A minibinder for a Gclasvirinae helix-turn-helix protein

The surface this binder covers is a patchwork of short helices and loops, where nonpolar side chains lie among exposed backbone groups. It belongs to the target, a helix-turn-helix DNA binding domain protein from Gclasvirinae.

Target sequence: MSAAAVVERYQPRLLTTWATRVQLAGRTYELTGKLSDARAIRQAEELIGMEAGHAAFHAGRGNFPLTDPALAAIVQGAKVGEKLHALEAFNRTWTRANLAQPVPREDVAAPVVVDDAGLVYADTLF

The binder has 63 residues and includes a helix and four strands.

Starting sequence: MIRRIAERLARRRGLKIVVEREYPGGSYLYFLADPDADDPDDARAILALQRDGDRILVWLFEN

In silico complex, binder last:
């Protein structure tokens, strides 16, 4: 099953500016403007990745985007021609937070890998 | 290195790699298709690999 986006454009009653609502990976975002489906989905992916990267960092987790269920769902639905903006936003957000802290920490939690294929640890392969 | 692991894993599933995408942070997505597929758009699985020190974390997404 792949993640599906639902995109709705509308004009709020009290404003002259259009809004675009996106539902993706169990999240809902209200975006400013009358956005095409592609642009709305891209912005929603960036927000999802940013939120997940920030949350992972402040939970003490490493830079491991696919342990986040929303990012995993987005990858599940990915097509070859689609750039996964959520993964880039996760990395950017996590890394920015890590660089901003005054003293680096060593207590990055071990990743929790969750997918339908299971878990593989391969330190003996390299 | 990571590519060779991905090729081994794809072969064990009876698939071939048709596209590789590298993301910042050391993540790689490998789109997998049946061996007789000529079109990358026919990919039906995604193998994600990420280095974690001496370990390689692996996810497989299938349709």
């Amino acid at each position: 099953m792949s993640a599906a986006a639902v995109v709705e454009r509308y004009q709020p009653r009290l404003l002259t500016t259009w809004a675009t609502r996106v539902q993706l990976a169990g999240r809902t975002y209200e975006l400013t403007g009358k956005l095409s489906d592609a642009r709305a989905i891209r912005q929603a992916e960036e927000l999802i990745g940013m939120e997940a990267g920030h949350a992972a960092f402040h939970a003490g987790r490493g830079n491991f985007p696919l342990t986040d269920p929303a990012l995993a769902a987005i990858v599940q639905g990915a097509k070859v021609g689609e750039k996964l903006h959520a993964l880039e936003a996760f990395n950017r957000t996590w890394t920015r937070a890590n660089l901003a802290q005054p003293v680096p920490r060593e207590d990055v939690a071990a990743p929790v890998v969750v997918d339908d294929a299971g878990l593989v640890y391969a330190d003996t392969l390299f | 290195m990571i590519r060779r692991i991905a090729e081994r894993l794809a072969r064990r599933r009876g698939l071939k790699i048709v596209v590789e995408r590298e993301y910042p942070g050391g993540s790689y997505l490998y789109f997998l298709a049946d061996p007789d597929a000529d079109d990358p758009d026919d990919a039906r699985a995604i193998l994600a690999l990420q280095r974690d020190g001496d370990r390689i974390l692996v996810w497989l997404f299938e349709n």

All structures and effects on binding described here are computed predictions, not laboratory measurements. Each variant is compared with the template, meaning the best design up to that point.

What happens with asparagine in place of Asp52 and tyrosine in place of Trp59, on the binder's third and fourth strands?

The variant ranks about level with the template, which is kept. Asn52 rests against the target's Phe64 as the aspartate does, while Tyr59 retains the contact with target Leu66 and adds Thr124. Elsewhere, binder Leu9 reaches target Tyr121 and binder Pro24 leaves target Asn91. Side chains of similar shape or character seem able to do similar work here.

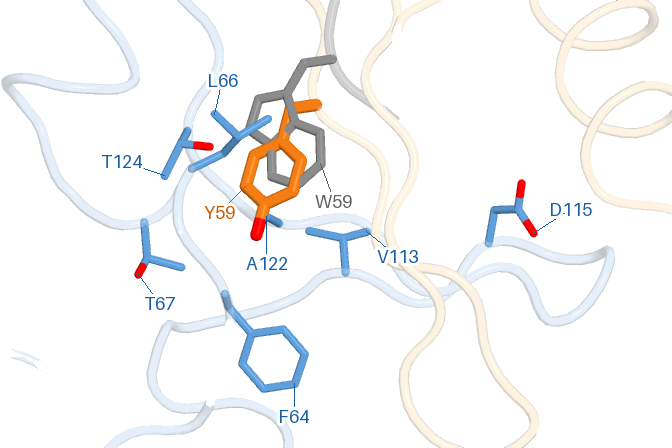
Tyrosine in place of Trp59 near target Phe64, Leu66 and Thr124, with the old side chain gray, the new one orange and target residues blue. Only one of the repeated predictions is pictured each time, with dashes for its possible hydrogen bonds; the text follows the consensus of the predictions, so the two can differ.

How does the first strand respond to aspartate in place of Val19 and serine in place of Tyr23?

This is a poorer predicted binder, and it is set aside. In the template, Val19 touches target Val80, while Tyr23 lies against target Leu84, Leu87 and Glu88 and hydrogen bonds to the Leu84 backbone. The variant cannot be placed reliably on the target. Lost nonpolar surface is a likely cause, though neither mutation can be singled out.

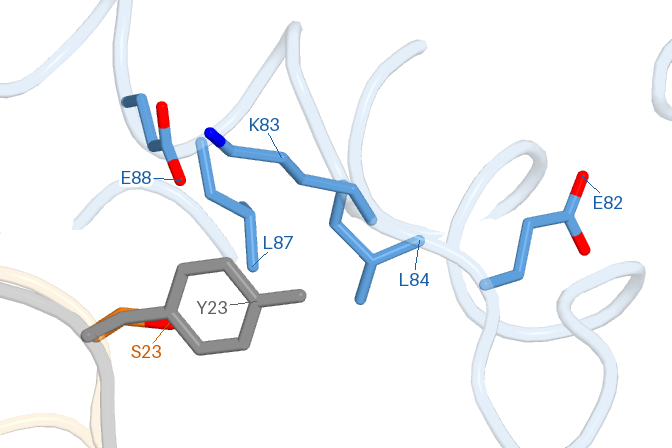
Serine in place of Tyr23, with target Leu84, Leu87 and Glu88.

What about leucine in place of Ile17, on the first strand, with tryptophan in place of Phe31, on the second?

The modelled interface improves, and this variant becomes the template. Position 17 has no consistent target contact before or after. Phe31 meets target Ala78, Lys79 and Val80, whereas Trp31 covers Lys79, Val80 and Gly81. Binder Arg21 also gains a hydrogen bond to the target's Gly81 backbone and a contact with Lys83. The broader ring may suit this loop, but the paired mutations leave the credit unsettled.

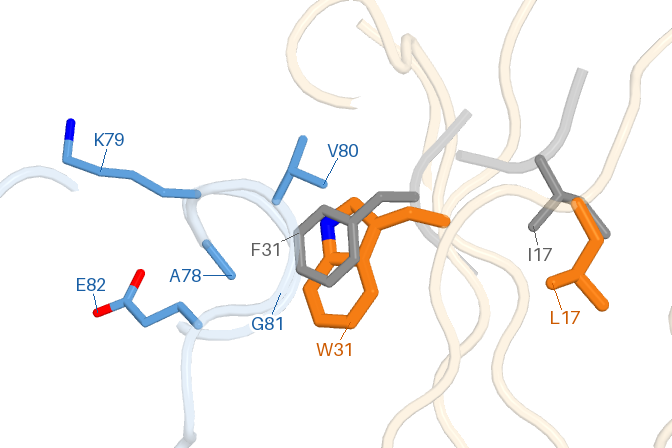
Tryptophan in place of Phe31 and leucine in place of Ile17, with target residues Ala78 to Glu82.

What does valine in place of Trp31 do?

It is predicted to weaken binding greatly, so tryptophan stays. The template's ring spans target Lys79 to Gly81, but with valine no dependable binding arrangement emerges. A short, branched side chain probably cannot reach across that loop.

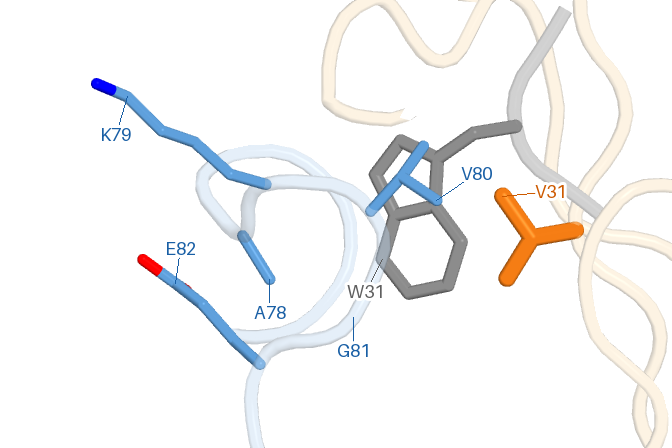
Valine in place of Trp31, beside target Lys79, Val80 and Gly81.

How does the binder fare with isoleucine in place of Leu9, in its helix, and tyrosine in place of Arg21, on its first strand?

It ranks far lower, and neither mutation is kept. Ile9 gains a contact with target Leu119. Tyr21 still touches target Glu82 and Lys83 but lacks arginine's hydrogen bond to the Gly81 backbone. The bonds from binder Gln50 to target Asn63 and from binder Glu62 to target Gln76 also disappear. Arginine's flexible hydrogen bond donor may fit this loop better than a rigid ring, although Ile9 could share the blame.

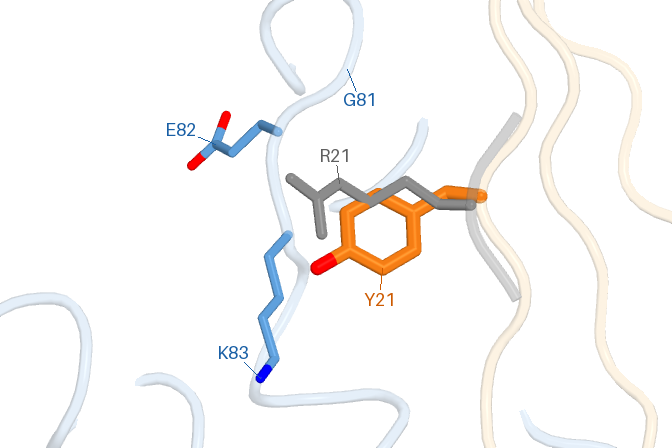
Tyrosine in place of Arg21, with target Gly81, Glu82 and Lys83.

What follows from aspartate in place of Val58, on the fourth strand?

The modelled interaction gets much weaker, and the template stands. Val58 lies against target Tyr121, while the variant has no trustworthy placement. Aspartate is costly to bury and poorly suited to strands, so it may disturb the interface, the binder's fold or both.

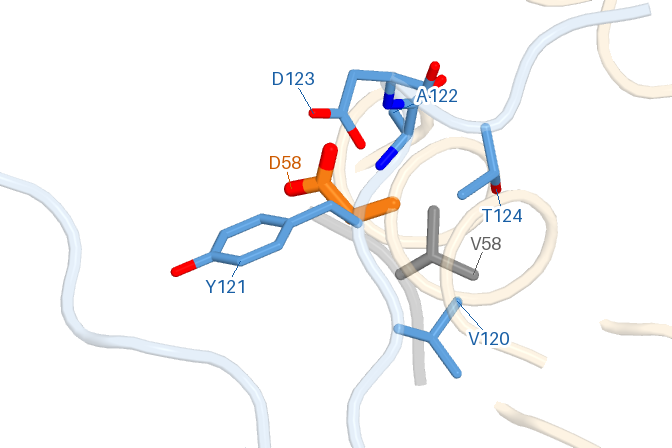
Aspartate in place of Val58, laid onto the template's pose near target Val120, Tyr121 and Ala122.

And on the same strand, phenylalanine in place of Leu60 with aspartate in place of Glu62?

Predicted binding is essentially unchanged, and the pair is not adopted. Leu60 has no regular partner, whereas Phe60 touches target Leu125 and forms backbone hydrogen bonds with Thr124 and Phe126. However, the bond from the Glu62 backbone to target Gln76 is lost, and Asp62 only grazes Gln76 and Phe126. Gains and losses may cancel.

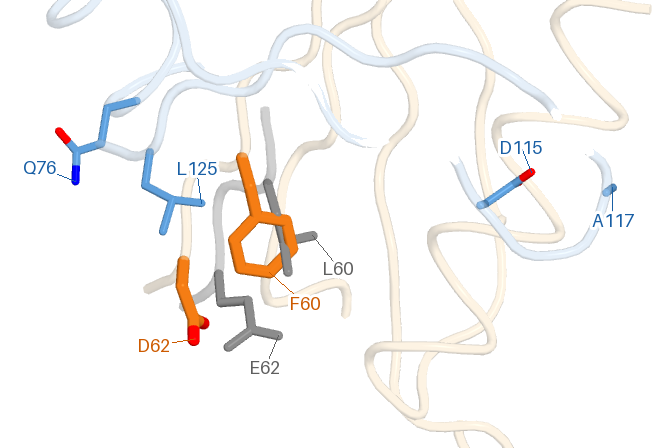
Phenylalanine in place of Leu60 and aspartate in place of Glu62, with target Gln76 and Leu125.

What is the effect of aspartate in place of Gly26, in the loop between the first two strands?

The result is a better predicted binder and the new template. Neither residue keeps in touch with the target, so the contacts do not explain the gain. Aspartate is less flexible than glycine and common in turns, and it might steady the loop.

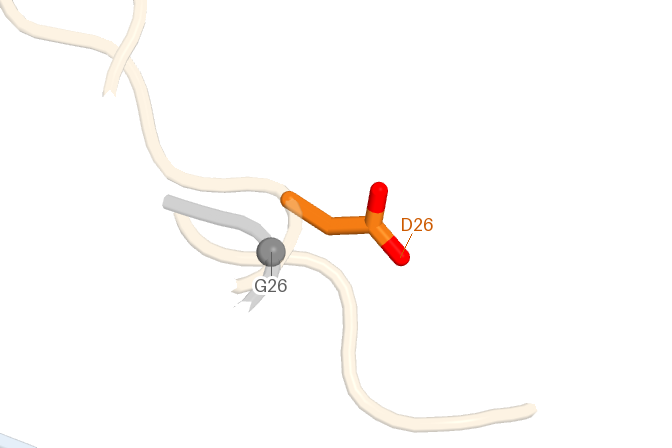
Aspartate in place of Gly26, with no target residue near enough to draw.

How does tyrosine in place of Trp31 compare?

The modelled interface deteriorates sharply, and Trp31 is retained. Tyr31 holds on to target Val80 and Gly81 but loses Lys79. The binder shifts, and its Leu60 replaces its Ile5 against target Phe126. An aromatic ring alone appears insufficient here.

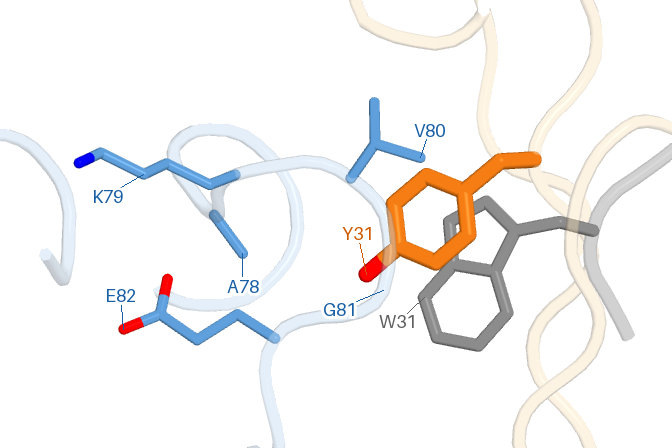
Tyrosine in place of Trp31, alongside target residues Ala78 to Glu82.

What comes of methionine in place of Arg55, on the fourth strand?

This variant ranks lower and is dropped. Arg55 leans on target Tyr121, but Met55 finds no lasting contact and the binder changes position. Arginine's flat, charged tip often pairs well with aromatic rings, which may be what methionine lacks.

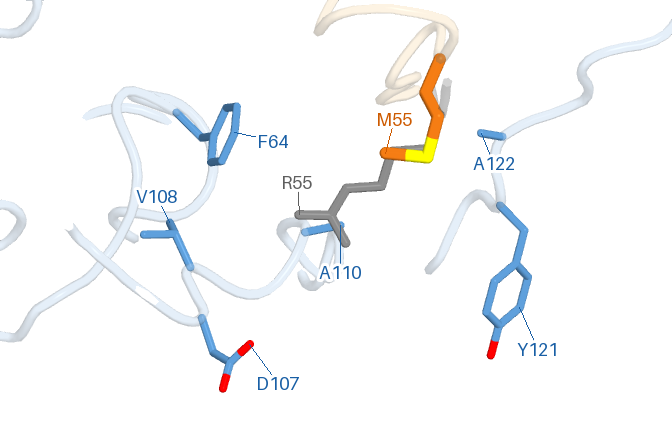
Methionine in place of Arg55, with target Phe64, Asp107 and Tyr121.

What if position 31 reverts, with phenylalanine in place of Trp31?

The modelled interaction gets weaker, so the template is unchanged. Phe31 recovers target Ala78 but gives up Gly81. As the binder moves, its Val58 meets target Tyr121 and forms backbone hydrogen bonds with Val120 and Ala122, while its Arg21 loses target Lys83 and its Ile5 loses target Phe126. Because Leu17 remains, this variant isolates position 31 and supports tryptophan as a source of the earlier gain. Tyrosine costs more than the smaller phenylalanine, so size is probably only part of the reason.

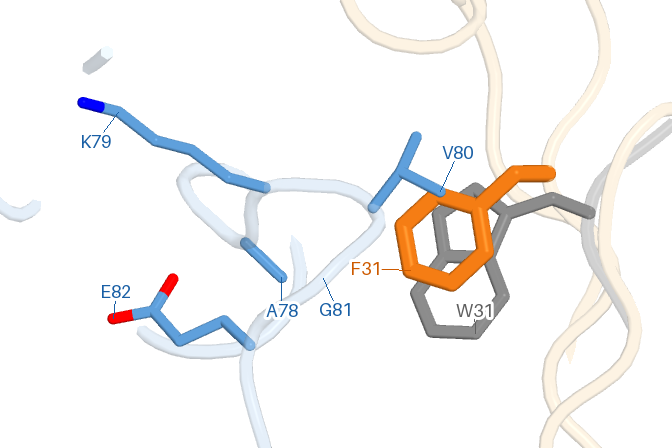
Phenylalanine in place of Trp31, next to target Ala78, Lys79, Val80 and Gly81.

Where does leucine in place of Ser27, on the second strand, leave the design?

It ranks higher, and Leu27 joins the template. Serine has no stable target contact, while leucine brushes target Pro65, Leu66 and Leu87. The binder resettles, bringing its Arg21 against target Glu82 and its Trp59 against target Leu125, and parting its Ile5 from target Phe126. Leucine matches this nonpolar patch, but its touch is so light that the benefit may come partly from the repositioning.

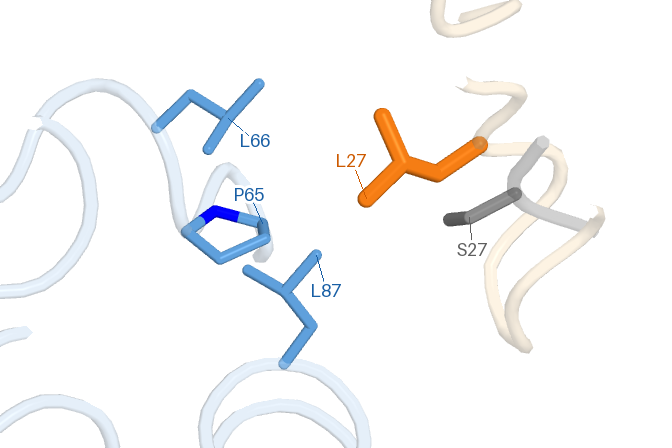
Leucine in place of Ser27, with target Pro65, Leu66 and Leu87.

Further along that strand, what does phenylalanine in place of Leu29 bring?

The ranking hardly moves, and Leu29 stays. The ring keeps leucine's contacts with target Val75 and Leu87 and adds Leu66. Binder Ala43 and Ile56 gain target Val80 and Leu119, respectively, but binder Trp31, Ile46 and Trp59 lose target Lys79, Val75 and Leu125. The extra bulk seems merely to redistribute the packing.

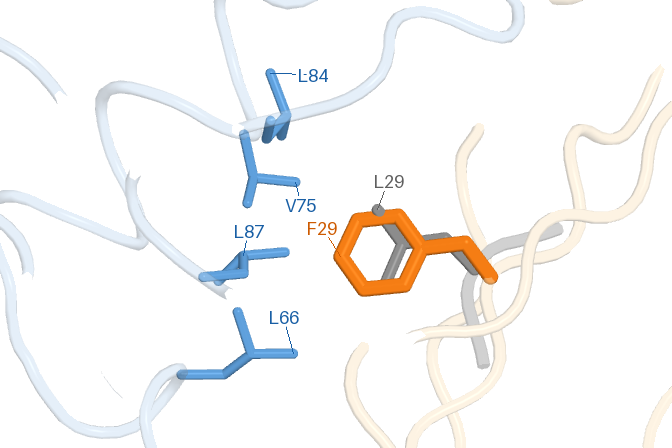
Phenylalanine in place of Leu29, among target Leu66, Val75, Leu84 and Leu87.

How does serine in place of Gln50, on the third strand, turn out?

It makes a far poorer predicted binder and is not carried forward. Gln50 hydrogen bonds to the backbone of target Asn63 and lies along Phe64, and serine does neither. The binder also shifts, separating its Leu29 from target Val75. Serine can form hydrogen bonds but is presumably too short to make this one.

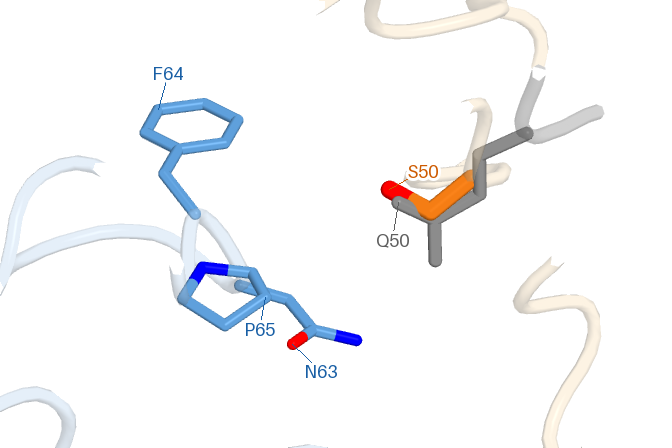
Serine in place of Gln50, with target Asn63, Phe64 and Pro65.

What happens with tyrosine in place of Val58?

The modelled interaction stays much the same, and valine is kept. Tyr58 trades valine's contact with target Tyr121 for a faint touch on Val113 and Asp123, while binder Ile56 takes over at Tyr121. Since a large ring is tolerated, the earlier trouble with aspartate probably reflects charge or strand preference more than a strict need for valine.

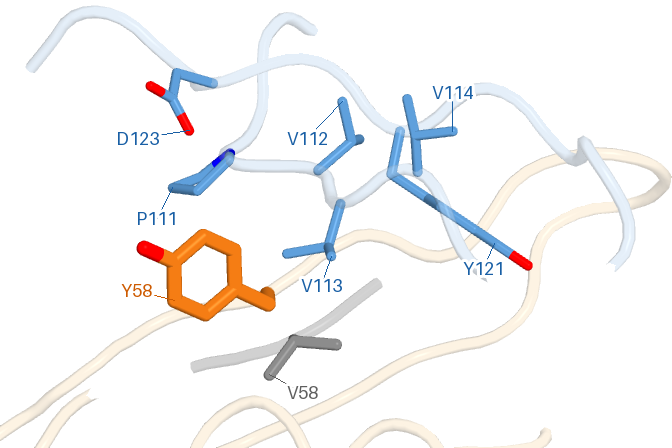
Tyrosine in place of Val58, near target Val113, Tyr121 and Asp123.

What about combining aspartate in place of Gln50 with methionine in place of Arg55?

The pair is predicted to weaken binding severely and is discarded. No reliable complex emerges. In this template Gln50 engages target Asn63 and Phe64, while Arg55 no longer has a persistent partner. Aspartate is shorter than glutamine and lacks its side-chain hydrogen bond donor, making it a plausible cause, but Met55 ranks lower on its own in an earlier template and may contribute.

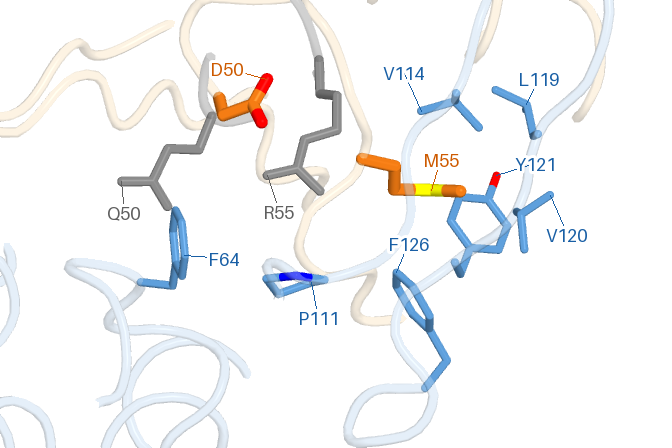
Methionine in place of Arg55 and aspartate in place of Gln50, laid onto the template's pose with target Phe64, Pro111 and Tyr121.

What does alanine in place of Leu60 do?

The variant ranks about equal, leaving the template as it is. Leu60 only skims target Phe126, and alanine makes no regular contact. Binder Trp59 also loses target Leu125. The side chain at position 60 appears to contribute little.

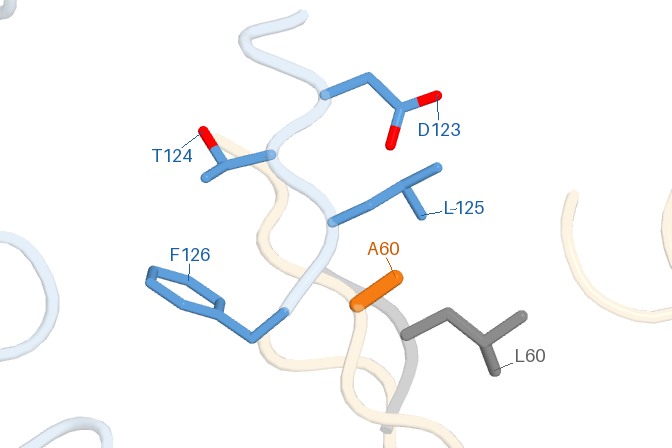
Alanine in place of Leu60, with target residues Asp123 to Phe126.

Which design ranks highest overall?

It carries leucine in place of Ile17, aspartate in place of Gly26, leucine in place of Ser27 and tryptophan in place of Phe31. It is a far better predicted binder than the starting design, and its interface is modelled with confidence.

Final sequence: MIRRIAERLARRRGLKLVVEREYPGDLYLYWLADPDADDPDDARAILALQRDGDRILVWLFEN

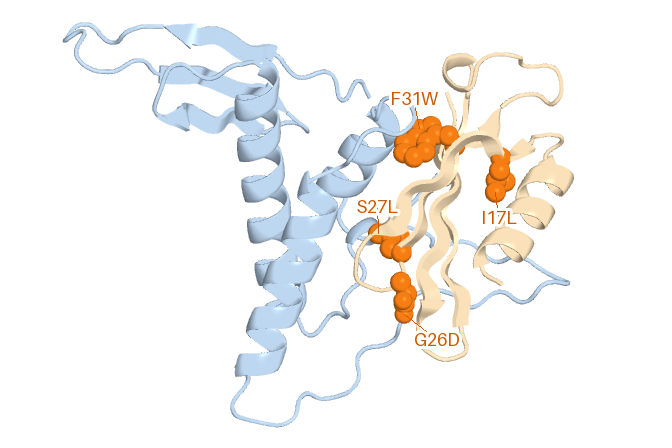
The whole final complex, with the target pale blue, the binder pale orange and the side chains that differ from the start as orange spheres.

What does this target want from a binder?

The predictions favor nonpolar packing combined with side chains long enough to hydrogen bond to the target's backbone. Along the target loop from Lys79 to Leu84, they prefer tryptophan at binder position 31 over phenylalanine, tyrosine or valine. Nonpolar Val19 and the hydrogen bond donors Arg21 and Tyr23 accompany it on the binder, though these are tested only in paired mutations. At target Asn63 and Phe64, the preference is for the long, neutral amide of binder Gln50.

Binder Leu29, Ile46, Leu57, Trp59 and Phe61 supply aliphatic and aromatic cover for the surface around target Phe64, Leu66, Val75 and Leu125. Leucine at binder position 27 and aspartate at 26 are favored despite little or no direct contact. The predictions argue against shortening Gln50, putting aspartate at 58 or methionine at 55, or stripping the nonpolar surface from positions 19 and 23 together. Larger rings at 29 and 58 are tolerated but bring no predicted gain.